# Side chains at a minibinder interface

The target is a putative restriction endonuclease domain-containing protein from Planctomycetota.

Target sequence: MILQRVAIAGALVARRDRRASEKRPTARRNRIGPRDRGRRMPLAVFARAEAAPGFMYELDKGVIVVVDVPGMPHSRIIRYLRAELEFYARSHPGRINHVAGSLDAVVRMPALQSERHPDITVYLTPPPRQNEQPWDEWVVDIAIEVVSKESRRRDYEIKPAEYLAAGVREYWIIDPLTRSATIHRRIGDQWSIRRLGPRGSLQSRLLPGFHVKLPALLSAGEA

Starting binder sequence: MKESILEGALEMLPFFKSLEEVKDFFLKQTGKKEVEDLTLEEMREVWHLASEIDSIREYEKRR

Backbone model:
């Protein structure tokens, strides 16, 4: 019930600060809104920008992407999987340090000029510094995306290389549209990829004993 | 391990106000008399139920 549980992207990031346009440079922070879709912006500027509420924003190689707020089926799948991860964390003390959502965690990749907000992030170890906002220096161990029609190309075709470059150790794609899951596991500088059909079980070498039946996870989105 | 799960439910799910409430909820939902009788799978199922109830209550409070 507190701000850390807010479901709407952008609501936690910034107070809305609307201007007709940013025609003249000022010392003020940049503001981004849905009309900035496709506009180019350096990562350093984007990272400090104030976001209009009601949408989520990412940076794709310097280009602003406006990400739609997830619908209930998508949100239910995320909630179910987060509940499983949090249950696992309590039944296996010391295995998981933190599980975060897209409103909290960020993956920033300066060399690529990209910024992503995975649906779920898992951190196995404590952050290197005790910051109120630890995300920039905190390596994500597992990144998880739940596919929507709007995100499908990015999730399958763009994000794997980005997360690999960011040091992510596992990348999971949960696809309710095809009722499948894809698990990318880092082996050196490459992904080893395993695809699960609709009867498969999500498992992880980073989380011994963790298992989630894909039918149960996908059914949560249909309720 | 089971105690850690119950403590986690109290910590992570605002639906619960005390550890006794957590224990009572888990025992009621499973029909068991003692925490020691709960299986991890039963606790996992109740954990999901509690998470779902908490989500519904949070939505209604915003109205």
């Amino acid at each position: 019930m507190i701000l850390q549980r807010v479901a709407i992207a952008g609501a936690l990031v910034a107070r809305r600060d609307r201007r007709a346009s940013e025609k003249r440079p000022t010392a003020r922070r940049n503001r981004i809104g849905p009309r900035d879709r496709g506009r180019r912006m350096p990562l350093a500027v984007f990272a400090r920008a104030e976001a209009a509420p009601g949408f989520m924003y990412e940076l794709d190689k310097g280009v602003i992407v406006v990400v739609d707020v997830p619908g209930m089926p998508h949100s239910r799948i995320i909630r179910y999987l987060r509940a499983e991860l949090e249950f696992y964390a309590r039944s296996h003390p010391g295995r998981i340090n933190h599980v975060a959502g897209s409103l909290d965690a960020v993956v920033r990749m300066p060399a690529l000029q990209s910024e992503r907000h995975p649906d779920i992030t898992v951190y196995l170890t404590p952050p290197p510094r005790q910051n109120e906002q630890p995300w920039d220096e905190w390596v994500v161990d597992i990144a998880i995306e739940v596919v929507s029609k709007e995100s499908r190309r990015r999730d399958y075709e763009i994000k794997p290389a980005e997360y690999l470059a960011a040091g992510v150790r596992e990348y999971w794609i949960i696809d309710p549209l095809t009722r499948s899951a894809t698990i990318h596991r880092r082996i050196g500088d490459q992904w080893s990829i395993r695809r699960l059909g609709p009867r498969g079980s999500l498992q992880s070498r980073l989380l011994p004993g963790f298992h989630v039946k894909l039918p149960a996870l996908l059914s949560a989105g249909e309720a | 391990m089971k105690e850690s799960i119950l403590e986690g439910a109290l910590e992570m799910l605002p639906f619960f106000k005390s550890l006794e409430e957590v224990k009572d909820f888990f025992l009621k939902q499973t029909g068991k008399k003692e925490v020691e009788d709960l299986t991890l799978e039963e606790m996992r199922e109740v954990w999901h139920l509690a998470s779902e109830i908490d989500s519904i209550r949070e939505y209604e409070k915003r109205r």

Every complex described here is a computed model, and every binding outcome is a prediction drawn from such models rather than a measurement.

## 1. I5F

Q: I5, in the binder's first helix, rests against target F87, R90 and S91. What happens when it becomes phenylalanine?

A: The variant is predicted to bind far worse and cannot be placed reliably on the target. The ring may be too bulky for a space that suits isoleucine. The starting design remains the parent, the best design so far, on which each new variant is built.

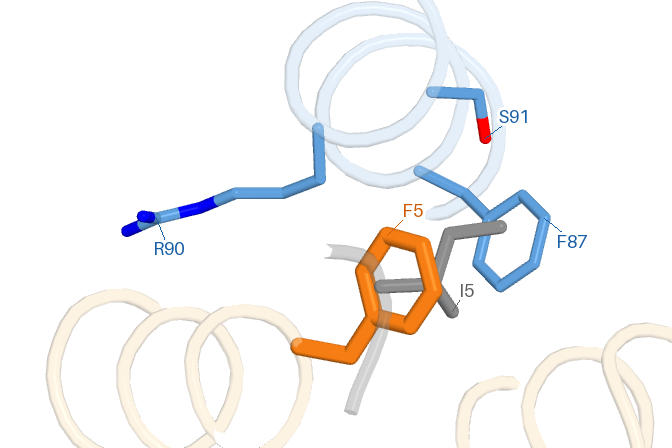
Binder mutation I5F beside target F87, R90 and S91, with the old side chain in gray, the new one in orange and target residues in blue. Dashes in these pictures mark polar contacts in a single prediction; the text goes by what most predictions agree on, which may be fewer bonds.

## 2. M1Q/R44Q

Q: Binder M1 touches target S91. R44, in the binder's third helix, forms a salt bridge with target E84, lies against F87 and hydrogen-bonds to the H211 backbone. How does glutamine fare at both positions?

A: The pair ranks lower, and the parent stays. No dependable pose emerges. Losing the charge that pairs with E84 is a plausible cost, but the two mutations cannot be judged separately.

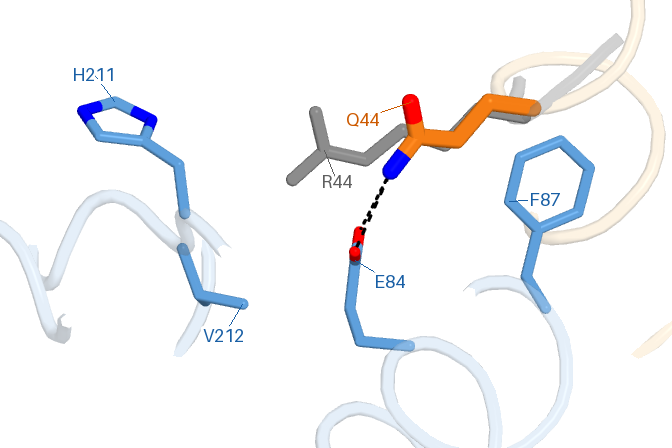
R44Q with target E84, F87, H211 and V212.

## 3. M12Q/W47Y

Q: Binder M12 leans on target R90, while binder W47 covers target A83, E86 and F87 and hydrogen-bonds to the A83 backbone. What does M12Q/W47Y do?

A: This variant is expected to be a weaker binder and is set aside. Its placement is uncertain, so new contacts cannot explain the result. Both mutations reduce nonpolar surface, and either might be responsible.

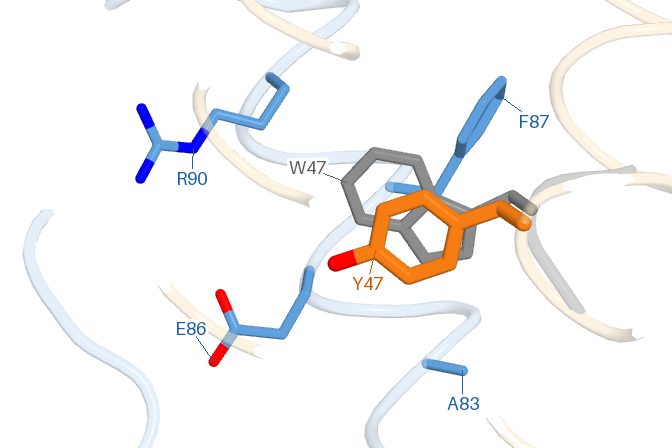
W47Y with target A83, E86, F87 and R90.

## 4. H48R

Q: H48, in the binder's third helix, touches target Y80, A83 and E84, with a hydrogen bond to E84. What about arginine here?

A: H48R is predicted to be advantageous and becomes the parent. R48 hydrogen-bonds to Y80 and forms a salt bridge with E84, lying against both, although binder S4 loses its hydrogen bond to the target R90 backbone. Histidine is mostly uncharged at neutral pH, so a long, positive side chain probably complements the glutamate better.

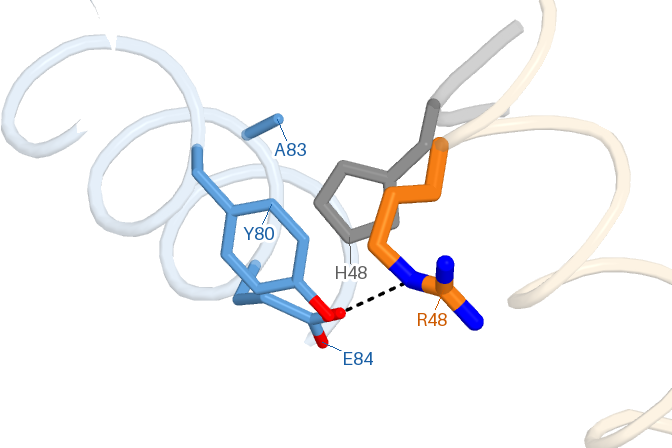
H48R with target Y80, A83 and E84.

## 5. E52Q

Q: One turn along the same helix, binder E52 makes no lasting contact with the target. Does changing it to glutamine matter?

A: The variant ranks far higher, and the parent now carries H48R/E52Q. The pose shifts, Q52 settles against target Y80, and binder D54 gains salt bridges with target R76 and R79. Removing a negative charge may let the binder sit where D54 can pair with those arginines.

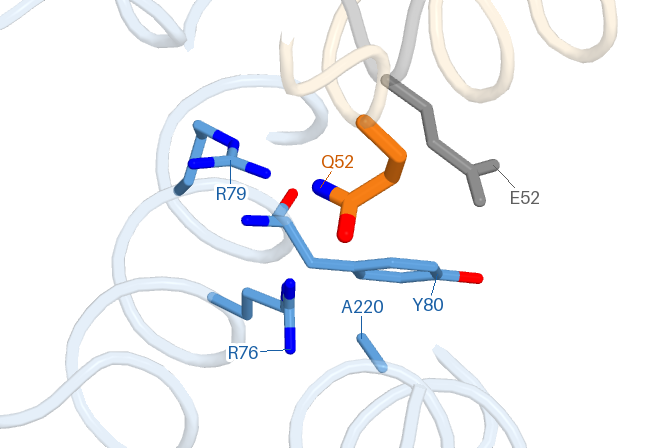
E52Q with target R76, R79, Y80 and A220.

## 6. M12L

Q: In this parent, M12 of the first helix lies against target E86. How does leucine compare?

A: It is predicted to bind worse, so methionine stays. L12 touches target E86 and R90, but the binder moves and its D54 loses the salt bridge to target R76. The branched side chain may fit locally at the expense of that distant pairing.

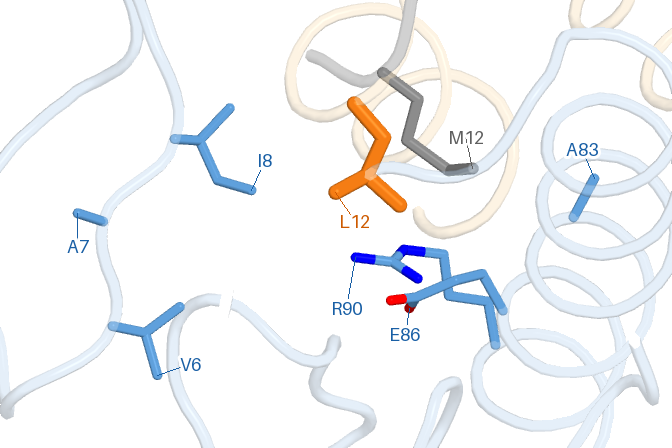
M12L with nearby target residues, including A83, E86 and R90.

## 7. R48H

Q: Binder R48 hydrogen-bonds to target Y80 and pairs with the charge of E84. With Q52 in place, what does a return to histidine do?

A: The reversal ranks far lower and is dropped. H48 still touches both residues and hydrogen-bonds to E84, but the salt bridge and the bond to Y80 are gone. Arginine's charge and reach appear to matter in this background too.

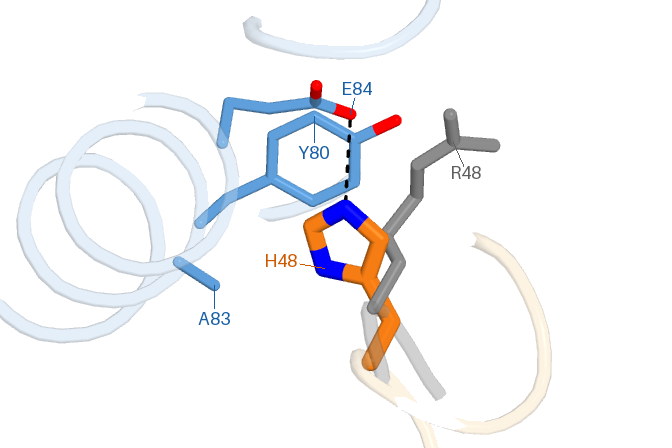
R48H with target Y80, A83 and E84.

## 8. P14L/R44L

Q: P14, in a binder loop, touches target G10, and binder R44 engages target E84, F87 and H211. What if both become leucine?

A: The pair is predicted to be highly damaging, and the parent is kept. The model finds no trustworthy pose. Leucine cannot supply arginine's salt bridge or hydrogen bonds, and replacing proline may loosen the loop, so either could contribute.

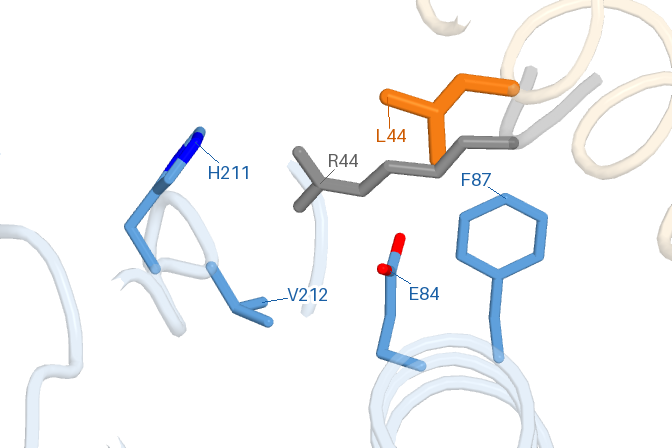
R44L, laid onto the parent's pose, with target E84, F87, H211 and V212.

## 9. E11K

Q: E11, in the binder's first helix, forms a salt bridge with target R90. What follows from reversing its charge with lysine?

A: E11K is predicted to be tolerated, ranking about level with the parent, and is not carried forward. K11 only grazes R90. The original salt bridge seems to add little, perhaps because water competes for both charges.

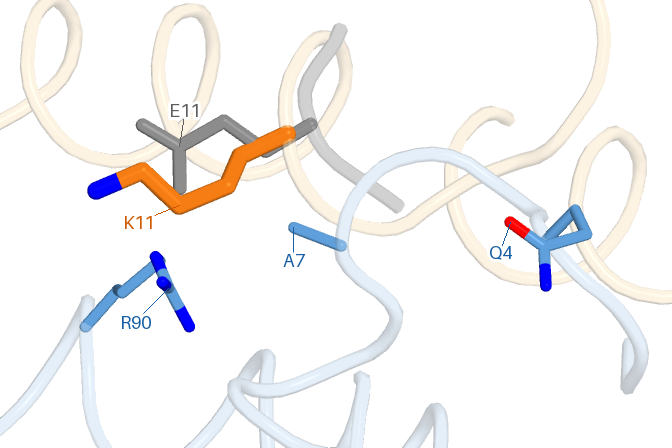
E11K with target Q4, A7 and R90.

## 10. R48F

Q: Binder R48 lies against the ring of target Y80 and makes polar contacts with it and with E84. How does phenylalanine do in its place?

A: A much weaker binder is expected, and R48 stays. F48 touches target A83 and E84 in a shifted pose, and binder R44 loses a hydrogen bond to target H211. A nonpolar ring probably cannot make up for the polar contacts it removes.

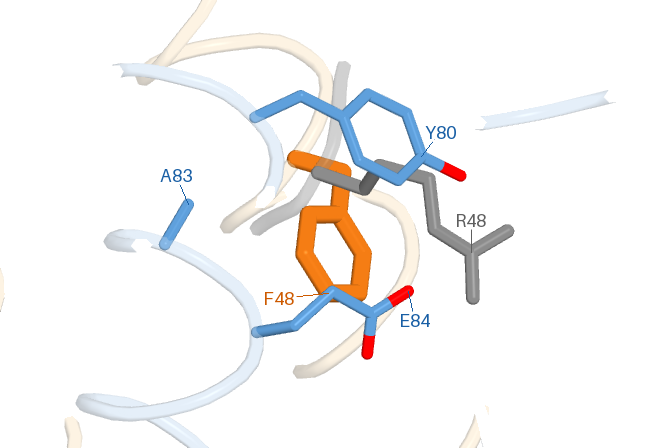
R48F with target Y80, A83 and E84.

## 11. M12Y/R48S

Q: Binder M12 meets target E86, and binder R48 spans target Y80 and E84. What comes of a larger tyrosine at 12 and a smaller serine at 48?

A: The variant ranks lower and is not kept. Y12 touches target A83 and E86, while S48 hydrogen-bonds to E84. As the pose moves, binder I5 gains contact with target S91 and binder D54 loses its bridge to target R76. Losing arginine is a likely cost, though tyrosine's share is unknown.

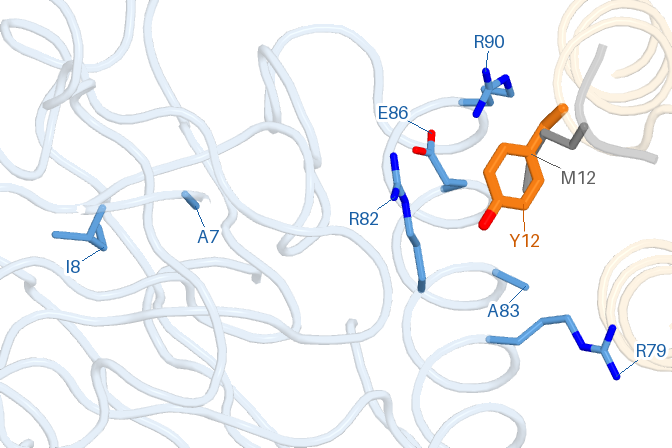
M12Y with nearby target residues, including R82, A83, E86 and R90.

## 12. L40I

Q: L40, early in the binder's third helix, just brushes target F87. What does its isomer isoleucine change?

A: Predicted binding is about the same, and the parent retains L40. I40 makes fuller contact with F87, but extra packing at this spot apparently adds little.

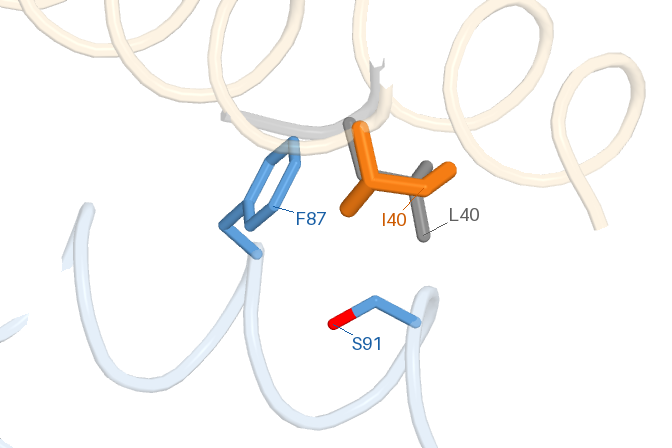
L40I with target F87 and S91.

## 13. S51L

Q: S51, in the binder's third helix, has a backbone hydrogen bond with target R79. What is the effect of leucine here?

A: S51L is predicted to bind far worse and is discarded. L51 meets target A83 and the pose shifts. Binder S55 gains a hydrogen bond to R79, but binder Q52 leaves target Y80 and binder D54 loses its bridge to target R76. The larger side chain probably pushes this end of the helix out of position.

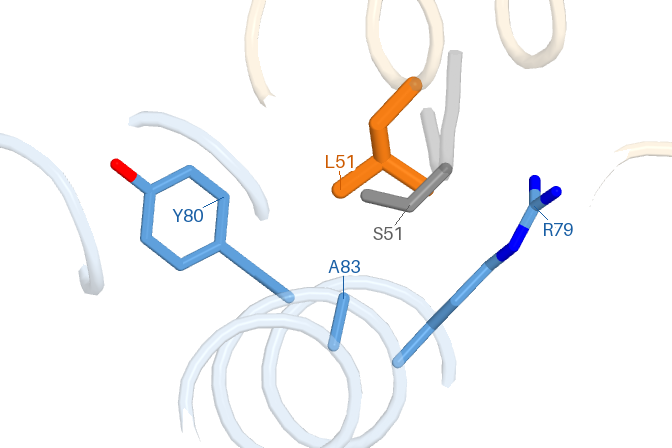
S51L with target R79, Y80 and A83.

## 14. L13F/W47F

Q: Binder loop residue L13 has no persistent target contact. Binder W47 touches target A83, E86, F87 and R90 and hydrogen-bonds to the A83 backbone. What if both become phenylalanine?

A: This variant is expected to be a stronger binder and becomes the parent. F13 only skims A83, while F47 keeps A83, E86 and F87 without the hydrogen bond. Binder S4 gains a backbone hydrogen bond with target R90, and binder M12 reaches target R82. Against that, binder E11 nears the like charge of E86, and binder M43 and Q52 lose contact with target F87 and Y80, respectively. A smaller ring at 47 may let the first helix settle closer, but neither mutation can be credited alone.

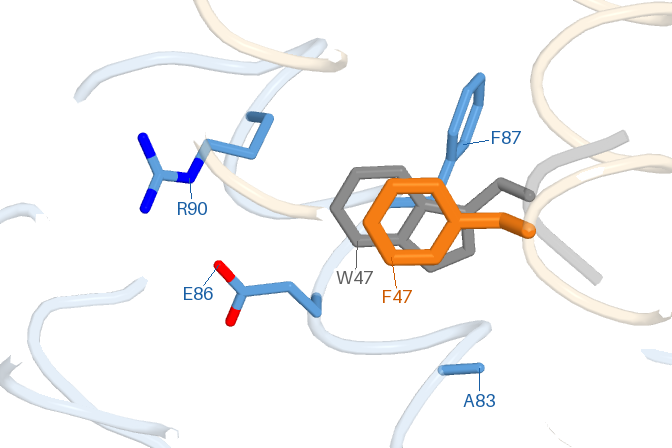
W47F with target A83, E86, F87 and R90.

## 15. L40H/R48L

Q: Binder L40 lightly touches target F87, and binder R48 still bonds to target Y80 and E84. How does L40H/R48L fare?

A: It ranks far lower, leaving the parent unchanged. H40 and binder M43 contact F87, and L48 lies against target Y80, A83 and E84 without polar bonds. In the shifted pose, binder S51 loses its packing against target R79, while binder Q52 and D54 lose their bonds to target R76. The result fits a need for arginine at 48, although L40H may contribute.

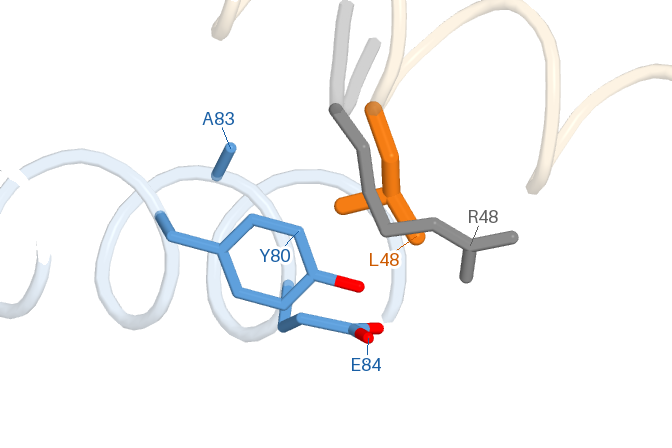
R48L with target Y80, A83 and E84.

## What this target wants from a binder

The best design overall carries L13F/W47F/H48R/E52Q. It is predicted to bind far better than the starting design, with a confidently modelled interface.

Final binder sequence: MKESILEGALEMFPFFKSLEEVKDFFLKQTGKKEVEDLTLEEMREVFRLASQIDSIREYEKRR

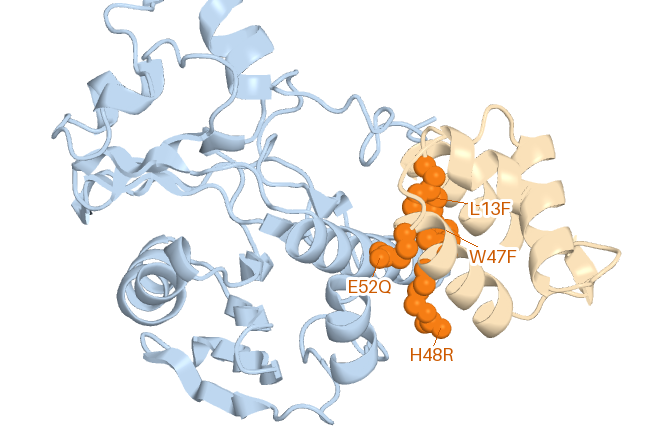
The whole final complex, with the target in pale blue, the binder in pale orange and the side chains that differ from the start as orange spheres.

The predictions favor a binder that follows the chemistry of the target's helical surface from R76 to S91. The clearest preference is for arginine at binder position 48, pairing with target E84 and hydrogen-bonding to Y80. Binder R44 also pairs with E84 and reaches target H211, though it is only tested alongside other mutations.

Near target R76 and R79, the models favor a small serine at binder position 51, a neutral glutamine at 52 and an acidic D54 placed to meet both arginines. Along target A83, E86, F87 and R90, they favor nonpolar packing from binder I5, M12 and F47, the last supported only together with F13.

The predictions argue against added bulk at binder positions 5 and 51, leucine at 12, and any of the tested replacements for R48. E11K and L40I make little predicted difference, so a contact gained or lost is best judged by what happens across the whole interface.